# Design review: a minibinder for a CinA family protein

The target is a CinA family protein from Bacillota.

Target sequence: MVIEEKVVDYLIQKGYHIAFAESCTGGLASARIVNVPNASKVLNSSFVTYSNEAKMKFLGVKRESLEKYGAVSEQVAKEMACGVSKVADAEIGIGISGIAGPSGGTKEKPVGMVCFGIKVNQTCYTYTQYFLNKSRNEVRKESVDFVLTKLLELII

Starting binder sequence: QRREELREIAEIILEYAQKELDEIDNYEAQAAKDGGKDLAERFAANRAELEREIRRVLRLLERLDRQ

Computed backbone of the complex, before any changes:
Amino acid sequence: MVIEEKVVDYLIQKGYHIAFAESCTGGLASARIVNVPNASKVLNSSFVTYSNEAKMKFLGVKRESLEKYGAVSEQVAKEMACGVSKVADAEIGIGISGIAGPSGGTKEKPVGMVCFGIKVNQTCYTYTQYFLNKSRNEVRKESVDFVLTKLLELII
Amino acid sequence: QRREELREIAEIILEYAQKELDEIDNYEAQAAKDGGKDLAERFAANRAELEREIRRVLRLLERLDRQ
């Protein structure tokens, strides 16, 4: 709870909103913000875009990017972050796309690989993390810990 | 107040960074044993970025201490 409290405090001070485009985390990142009192001051909407069609339809993720890089890629996570920022009218947009497992991995993209996009105003940052030898729910939780901590690092 | 808030945030970041470094150490050792060169290189790149971030945060803490 400490991490999300700092995120909410910062966003309130700035008058900023945050929005999440979640795939493998399935709403956990949004829920972490909702756990904080006054979350309604910074979170109006978020999207769980679990399928490629949902990413395209709701967030404007490009079909070309999905075909060229796959859903689990920094490019798609960036497009999710930018798209959700635009749709939700939020200064902070977060995109999370990864392989929580236990199945769905390849040699090139193993189970536990998660890509992130973080849009802060007009700048977008991307990251790739590997949460190996973790259960499905551990990957999902640690993805949220990572992206919220990284957001804090970007705003100090 | 702003100074104290920044210090608390920096300490949270460093705590998570140390946990991440510990996990990278474990995964790099395992990848080396299993011959997974591509994955080891990805962890090395992640470590390098994390170390840069830690240095940036430590410089912030140092600046806050001087004021």
């Amino acid at each position: 709870m400490v991490i999300e409290e700092k995120v909410v405090d910062y966003l309130i001070q700035k008058g900023y909103h945050i929005a999440f485009a979640e795939s493998c985390t399935g709403g956990l990142a949004s829920a972490r913000i909702v756990n904080v009192p006054n979350a309604s001051k910074v979170l109006n909407s978020s999207f769980v875009t679990y399928s490629n069609e949902a990413k395209m339809k709701f967030l404007g993720v490009k079909r070309e990017s999905l075909e060229k890089y796959g859903a689990v890629s920094e490019q798609v996570a960036k497009e999710m972050a930018c798209g959700v920022s635009k749709v939700a009218d939020a200064e902070i947009g977060i995109g999370i796309s990864g392989i929580a497992g236990p199945s769905g991995g390849t040699k090139e993209k193993p189970v536990g690989m998660v890509c992130f996009g973080i849009k802060v105003n007009q700048t977008c940052y991307t990251y790739t993390q590997y949460f190996l030898n973790k259960s499905r729910n551990e990957v999902r939780k640690e993805s949220v810990d990572f992206v919220l901590t990284k957001l804090l690092e970007l705003i100090i | 107040q702003r100074r104290e808030e920044l210090r608390e945030i920096a300490e949270i970041i460093l705590e998570y960074a140390q946990k991440e470094l510990d996990e990278i150490d474990n995964y790099e050792a395992q990848a080396a044993k299993d011959g997974g060169k591509d994955l080891a290189e990805r962890f090395a790149a992640n470590r390098a970025e994390l170390e840069r971030e830690i240095r940036r945060v430590l410089r912030l803490l140092e600046r806050l201490d001087r004021q």

All structures and binding effects described here are computed, and none is a laboratory measurement.

## The first helix at target K6

The I9→Y variant is predicted to bind the target less strongly than its parent, the best design so far, which here is the starting sequence. Binder I9, in the first helix, rests against target K6, L152 and I156. Tyrosine keeps these neighbours, reaches target Y10 and hydrogen bonds to target D9. Further along, binder E20 meets target F146 and binder Y27 meets target F131. The added contacts do not explain the loss, though a compact aliphatic side chain may fit this greasy spot better than a large ring with a polar tip. I9 stays.

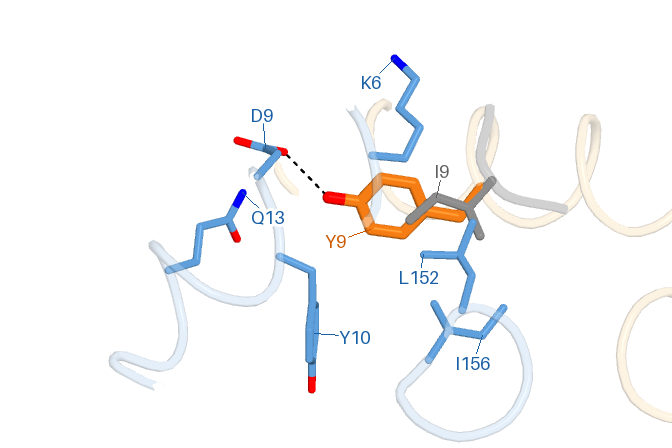
I9→Y beside target K6, D9, Y10, L152 and I156, with the old side chain in gray, the new one in orange and target residues in blue. Here and below, any dashes link polar atoms that lie close in one sampled model; only those that persist from model to model count as bonds in the text.

In the presence of L6→I/E8→K/L60→F, predicted binding appears greatly diminished. In the parent, binder L6 in the first helix and L60 in the second both lean on target I156, while binder E8 forms a salt bridge with target K6. The variant cannot be placed on the target with confidence, so its contacts are unknown. Lysine facing lysine could repel, and reshaping both leucines could spoil the fit around I156, but the swaps cannot be judged separately. None is kept.

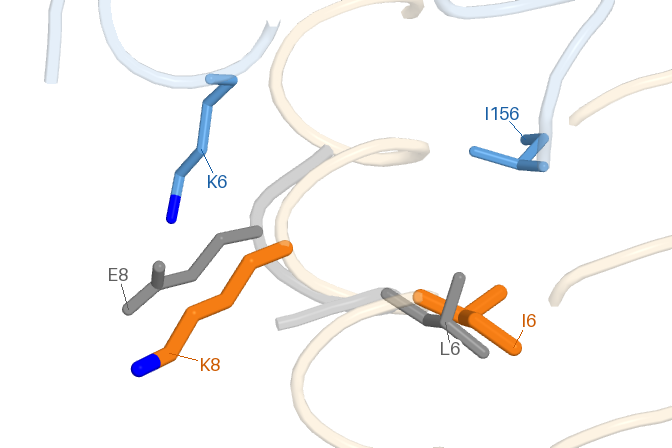
The E8→K and L6→I swaps with target K6 and I156.

## The target strand and N-terminus

The predicted binding call for R42→M is no change. From the second helix, binder R42 hydrogen bonds to the backbone of target E108 and to target Y130, and also lies against that tyrosine. Methionine keeps only the packing. This suggests that the hydrogen bonds add little, perhaps because water satisfies these groups about as well. The parent keeps R42.

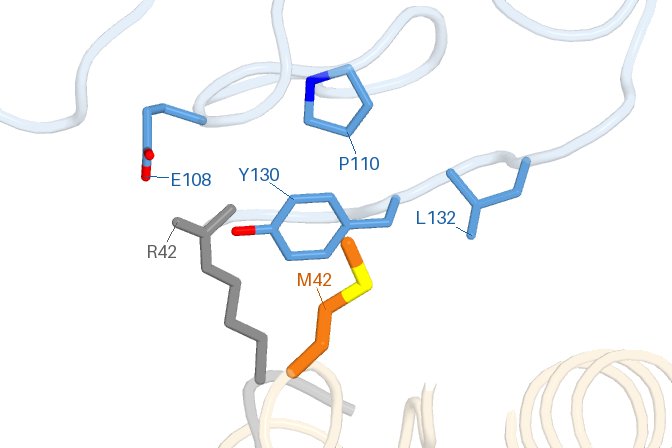
R42→M near target E108, P110, Y130 and L132.

Probably, I12→Y leaves the binder holding the target more tightly, according to the prediction. Binder I12, in the first helix, contacts target I3 and K6, whereas tyrosine covers target M1 and I3. Around it, binder E5 trades a hydrogen bond with target Q13 for a salt bridge with K6, binder I9 reaches target Y10, and binder Y16 hydrogen bonds to the backbone of target F146. Binder I13 loses target L152, and binder F43 loses target L132. The broad ring plausibly covers the target's hydrophobic N-terminus better and lets the helix settle differently. This variant becomes the parent.

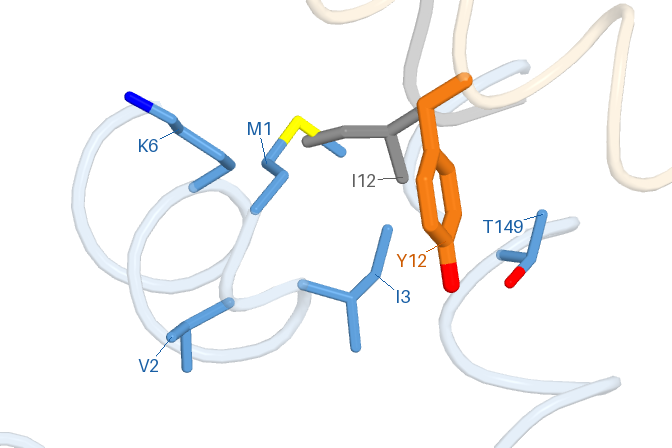
I12→Y beside target M1, V2, I3, K6 and T149.

The E23→M variant is expected to bind about as strongly as the parent. Binder E23, in the first helix, forms a salt bridge with target K134 but also sits near the like-charged target E142. Methionine gives up both interactions and only grazes target Q129 and Y130, while binder R2 picks up target Y10. Losing an attraction and a repulsion together may roughly cancel out. E23 stays.

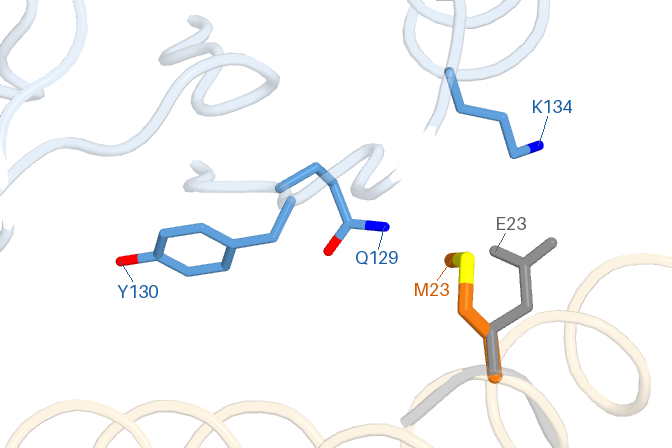
E23→M with target Q129, Y130 and K134.

With L39→H/F43→L/V57→N, all in the second helix, modelled binding appears diminished. Binder L39 sits against target P110 and Y130. Histidine leaves P110, stays on Y130, and hydrogen bonds to Y130 and the target E108 backbone. Leucine at 43 touches Y130 as phenylalanine does, and N57 hydrogen bonds to target E153, which valine only brushes.

Elsewhere, binder Y27 gains contact with Y130 but loses its hydrogen bond to the target L132 backbone. Binder L6 comes off target I156, and R42 no longer lies against Y130. The new polar contacts may not repay the lost packing, although no single swap can be blamed. The parent is unchanged.

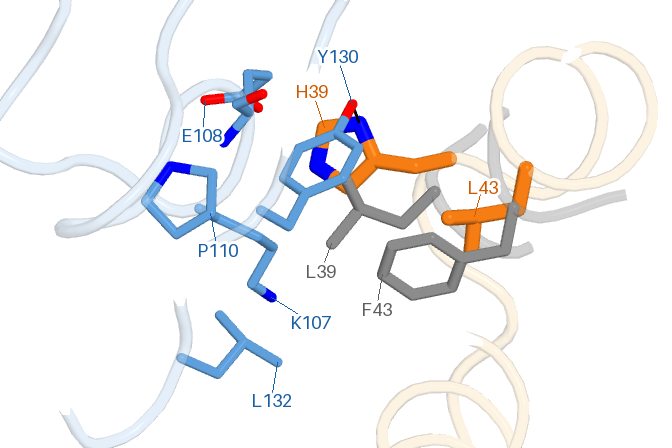
L39→H and F43→L near target K107, E108, P110, Y130 and L132.

## Target E153 and the edges of the site

For R2→S/I13→L/F43→L, the computed binding call is a gain. Binder R2, in the N-terminal loop, hydrogen bonds to target Q13, while serine makes no lasting contact. Leucine at 13 rests on target E153 as isoleucine does, and leucine at 43 has less contact with target Y130 than phenylalanine. The new hydrogen bonds arise elsewhere, from binder Y12 to target T149 and from binder Q30 to target N133.

Leucine favors helices more than isoleucine and might seat the first helix better, but the credit belongs to the set. F43→L also appears in the preceding, weaker variant, so it does not ensure a gain. All three swaps go into the new parent.

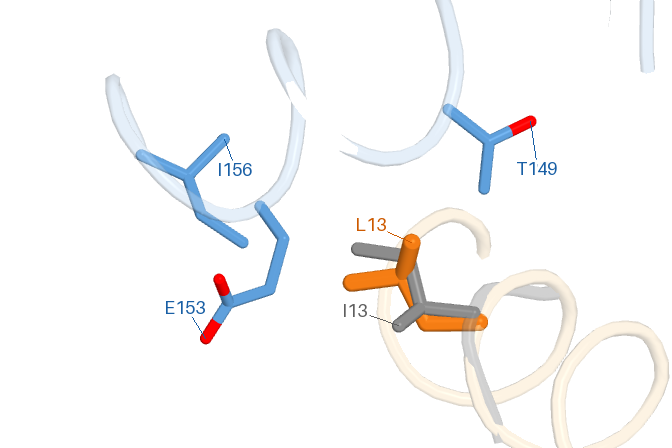
I13→L beside target T149, E153 and I156.

K19→Y/D34→Q/R56→K probably leaves predicted binding just as tight. Binder K19, in the first helix, has no stable partner, whereas tyrosine hydrogen bonds to target K134 and E142. Position 34 makes no lasting contact with either side chain. In the second helix, lysine fails to keep the salt bridge between binder R56 and target E153. Binder Y27 also gains target F131, and binder E5 stops packing against target K6. The gains and losses may offset each other, or all may be minor. These swaps are set aside.

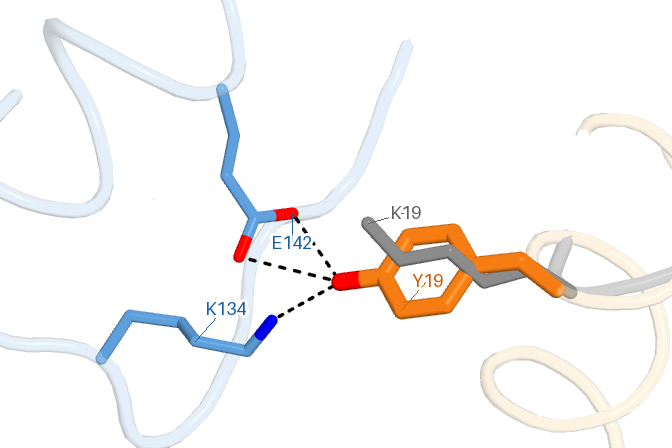
K19→Y with target K134 and E142.

The Q1→H variant binds, by prediction, about as strongly as the parent. At the binder's N-terminus, either residue lies against target Y10 and Q13 and hydrogen bonds to Q13, although binder E5 loses its packing on target K6 in the variant. Both side chains can donate or accept a hydrogen bond, which likely makes them interchangeable here. Q1 stays.

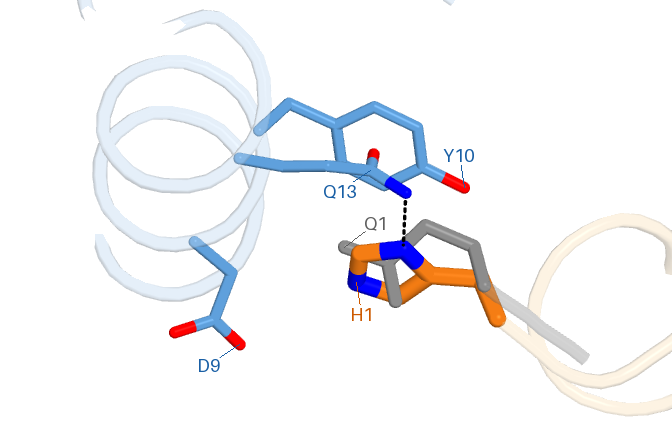
Q1→H near target D9, Y10 and Q13.

In the presence of L13→Y/R42→L/N46→L, computed binding appears sharply diminished. Tyrosine at binder 13 keeps the contact with target E153, adds target T149 and hydrogen bonds to target K150. Binder R42 lies across target T128 and Y130, while leucine reaches only Y130. Binder N46, in the second helix, hydrogen bonds to the target T128 backbone and to target Q129, and leucine replaces those bonds with packing on Y130.

Binder R56 gains a hydrogen bond to the E153 backbone and binder L60 meets target I156, but binder E5 moves away from target K6 and D9. A bulky residue at 13 may shift the helices, and leucine at 46 cannot satisfy the polar groups of the strand. Either could contribute, and the whole set is dropped.

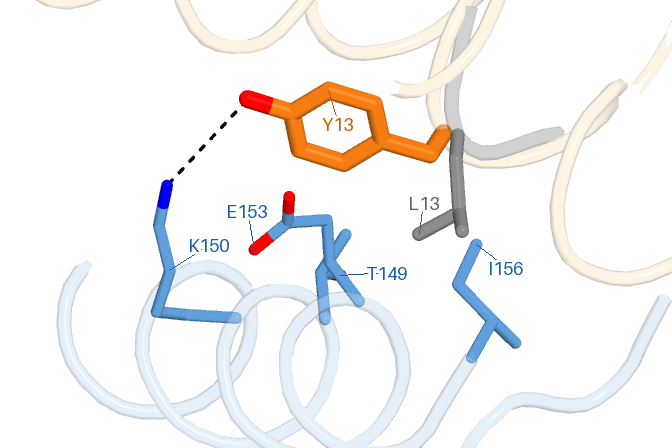
L13→Y beside target T149, K150, E153 and I156.

For Q30→E, the modelled binding call is no change. Binder Q30, late in the first helix, hydrogen bonds to target N133, and the similarly shaped glutamate does the same. Binder E5 again loses its packing on target K6. The contact with N133 seems to tolerate a charge, and the parent retains Q30.

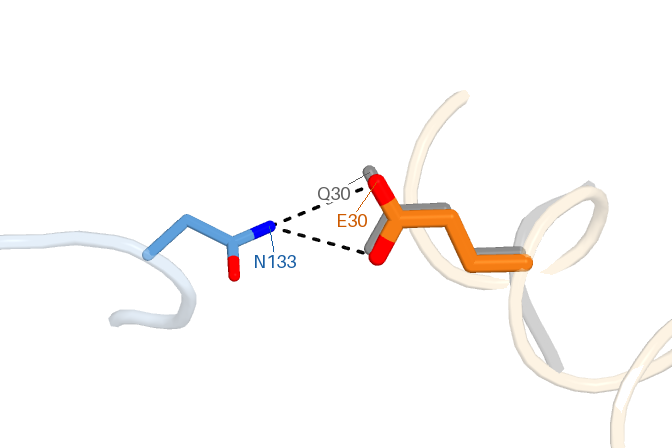
Q30→E with target N133.

## The target helix at F146 and T149

Y16→L probably leaves the binder holding the target less tightly in the model. Binder Y16, midway along the first helix, spreads over target D145, F146 and T149 and hydrogen bonds to the F146 backbone. Leucine touches only T149. The bond from binder Y12 to T149 also goes, as do the E8 salt bridge and E5 packing with target K6, while binder I9 gains target M1. The tyrosine's reach and hydroxyl seem to anchor the helix in a way that hydrophobicity alone cannot. Y16 stays.

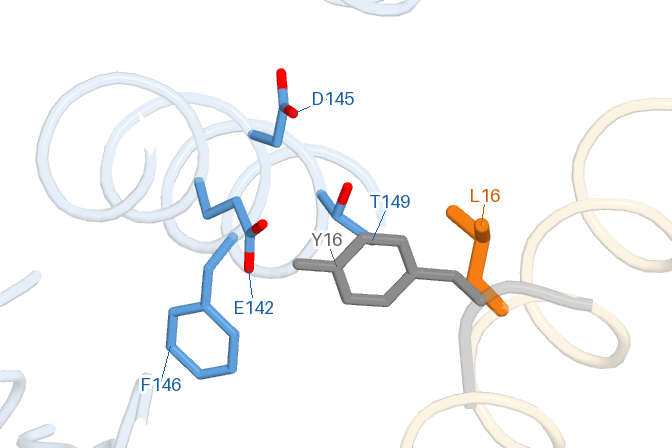
Y16→L beside target E142, D145, F146 and T149.

The E20→M variant is predicted to bind about as strongly as the parent. One turn beyond Y16, binder E20 hydrogen bonds to target Q129, rests on target F146 and forms a salt bridge with target K150. Methionine merely skims Q129. The hydrogen bonds from binder Y12, Q30 and N46 to target T149, N133 and Q129, respectively, also disappear. The contacts do not explain why so much can be lost at no apparent cost. E20 is retained.

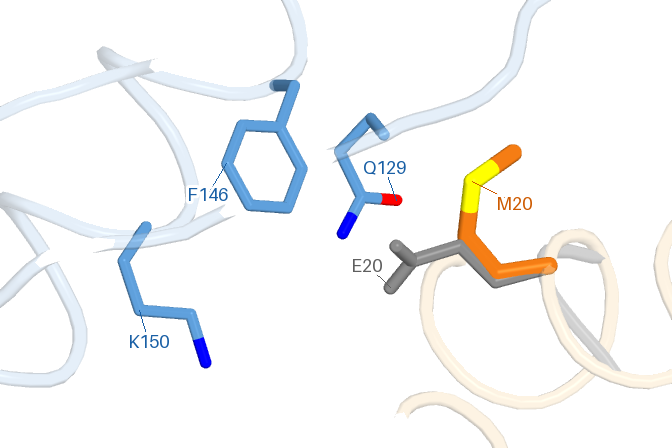
E20→M near target Q129, F146 and K150.

## Target K6 and the loop at L132

With E8→R, predicted binding appears unaffected. Binder E8 touches target M1 and pairs with target K6, while arginine has only a glancing contact with M1. Binder I9 gains M1, but binder Q30 loses its bond to target N133 and binder R42 leaves target T128. The E8 salt bridge seems dispensable, so its loss alone is unlikely to explain the earlier result for L6→I/E8→K/L60→F. The parent keeps E8.

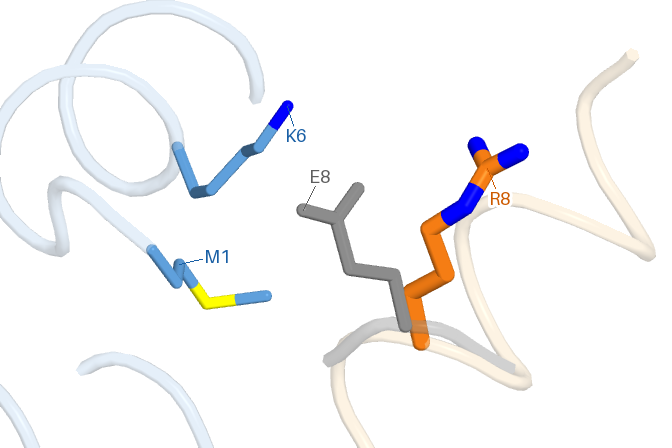
E8→R with target M1 and K6.

The predicted binding call for Y27→N is a gain. Binder Y27, in the first helix, lies against target L132 and hydrogen bonds to its backbone. Asparagine keeps the packing but bonds to the backbone of target Y130 instead. Binder E23 is no longer close to the like-charged target E142, although binder E20 loses its bond to target Q129 and binder E5 its packing on target K6. A short amide is well suited to pairing with the edge of a strand, and it may let the helix sit more comfortably. This variant becomes the parent.

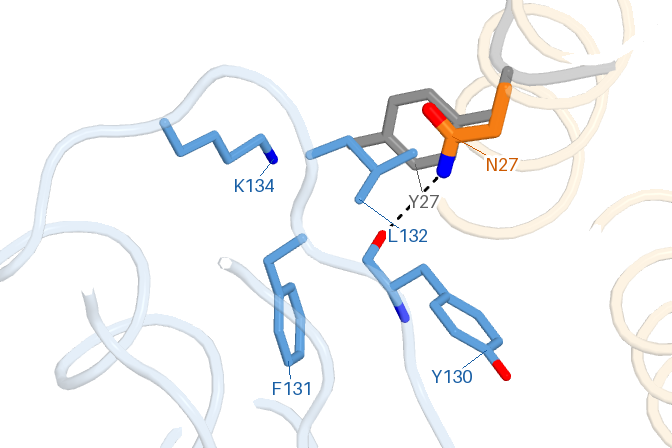
Y27→N beside target Y130, F131, L132 and K134.

## Around target K150 and K107

K19→Y/E20→M/E53→D is expected to leave binding about as tight as the parent's. Unlike lysine, tyrosine at binder 19 hydrogen bonds to target K134 and E142, and here it also rests on E142. Methionine at 20 gives up the salt bridge with target K150 and the packing on F146, just brushing target Q129, F131 and F146. In the second helix, shortening binder E53 to aspartate removes its packing on K150 but keeps their salt bridge, as well as the contact with the like-charged target E153. Binder E49 gains target Y127. As in the earlier variants with Y19 or M20, these polar contacts seem exchangeable. None of the swaps is adopted.

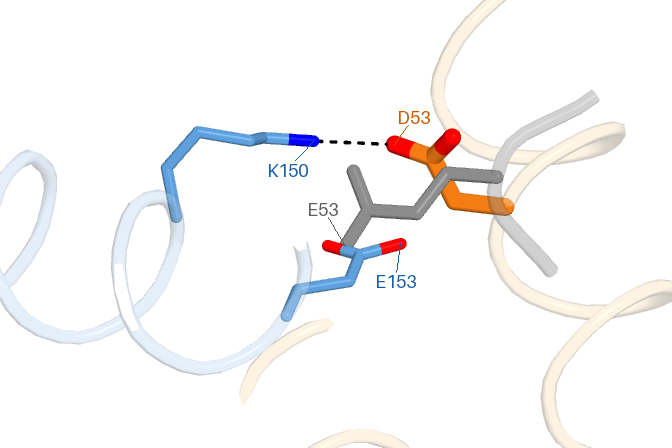
E53→D with target K150 and E153.

The G36→Y variant is computed to bind about as strongly as the parent. Binder G36, in the loop between the helices, makes no persistent contact, whereas tyrosine leans on target K107. A contact between a loop and a flexible lysine probably buries too little surface to matter. G36 stays.

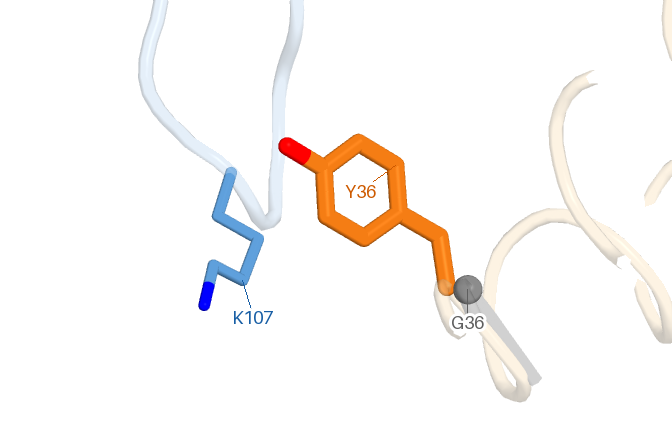
G36→Y beside target K107.

## What this target wants

The best design carries R2→S/I12→Y/I13→L/Y27→N/F43→L. It is predicted to bind far better than the starting design, and its interface is modelled with confidence.

Final binder sequence: QSREELREIAEYLLEYAQKELDEIDNNEAQAAKDGGKDLAERLAANRAELEREIRRVLRLLERLDRQ

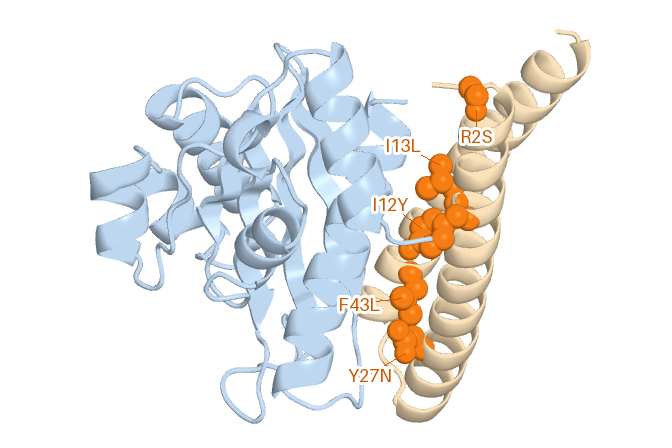
The whole final complex, with the target in pale blue, the binder in pale orange and side chains that differ from the start as orange spheres.

The predictions favor a first helix that runs from the target's N-terminus to its L132 loop with a well-fitted side chain at each step. Binder 9 suits a compact aliphatic residue against target K6, Y10, L152 and I156, supported by binder L6. Tyrosine is favored at binder 12, over target M1, I3 and T149, and at binder 16, over target F146 and T149. Binder 27 prefers a short amide that can reach the target Y130 backbone.

The evidence for other positions comes from combined swaps. It is consistent with keeping leucine at binder 13 against target E153, leucine at 39 on target Y130, and asparagine at 46 to bond with the target T128 backbone. Binder 1, 8, 20, 23, 30, 36 and 42 each tolerate the single swap tried, and the salt bridges at 8, 20 and 23 appear optional.

The predictions argue against tyrosine at binder 9 and against shrinking Y16 to leucine. They also counsel against changing L6, E8 and L60 together, pairing a bulky residue at 13 with leucines at 42 and 46, or making both 39 and 57 polar. Extra contacts at the rim bring no predicted benefit, and fit along the first helix appears to matter more.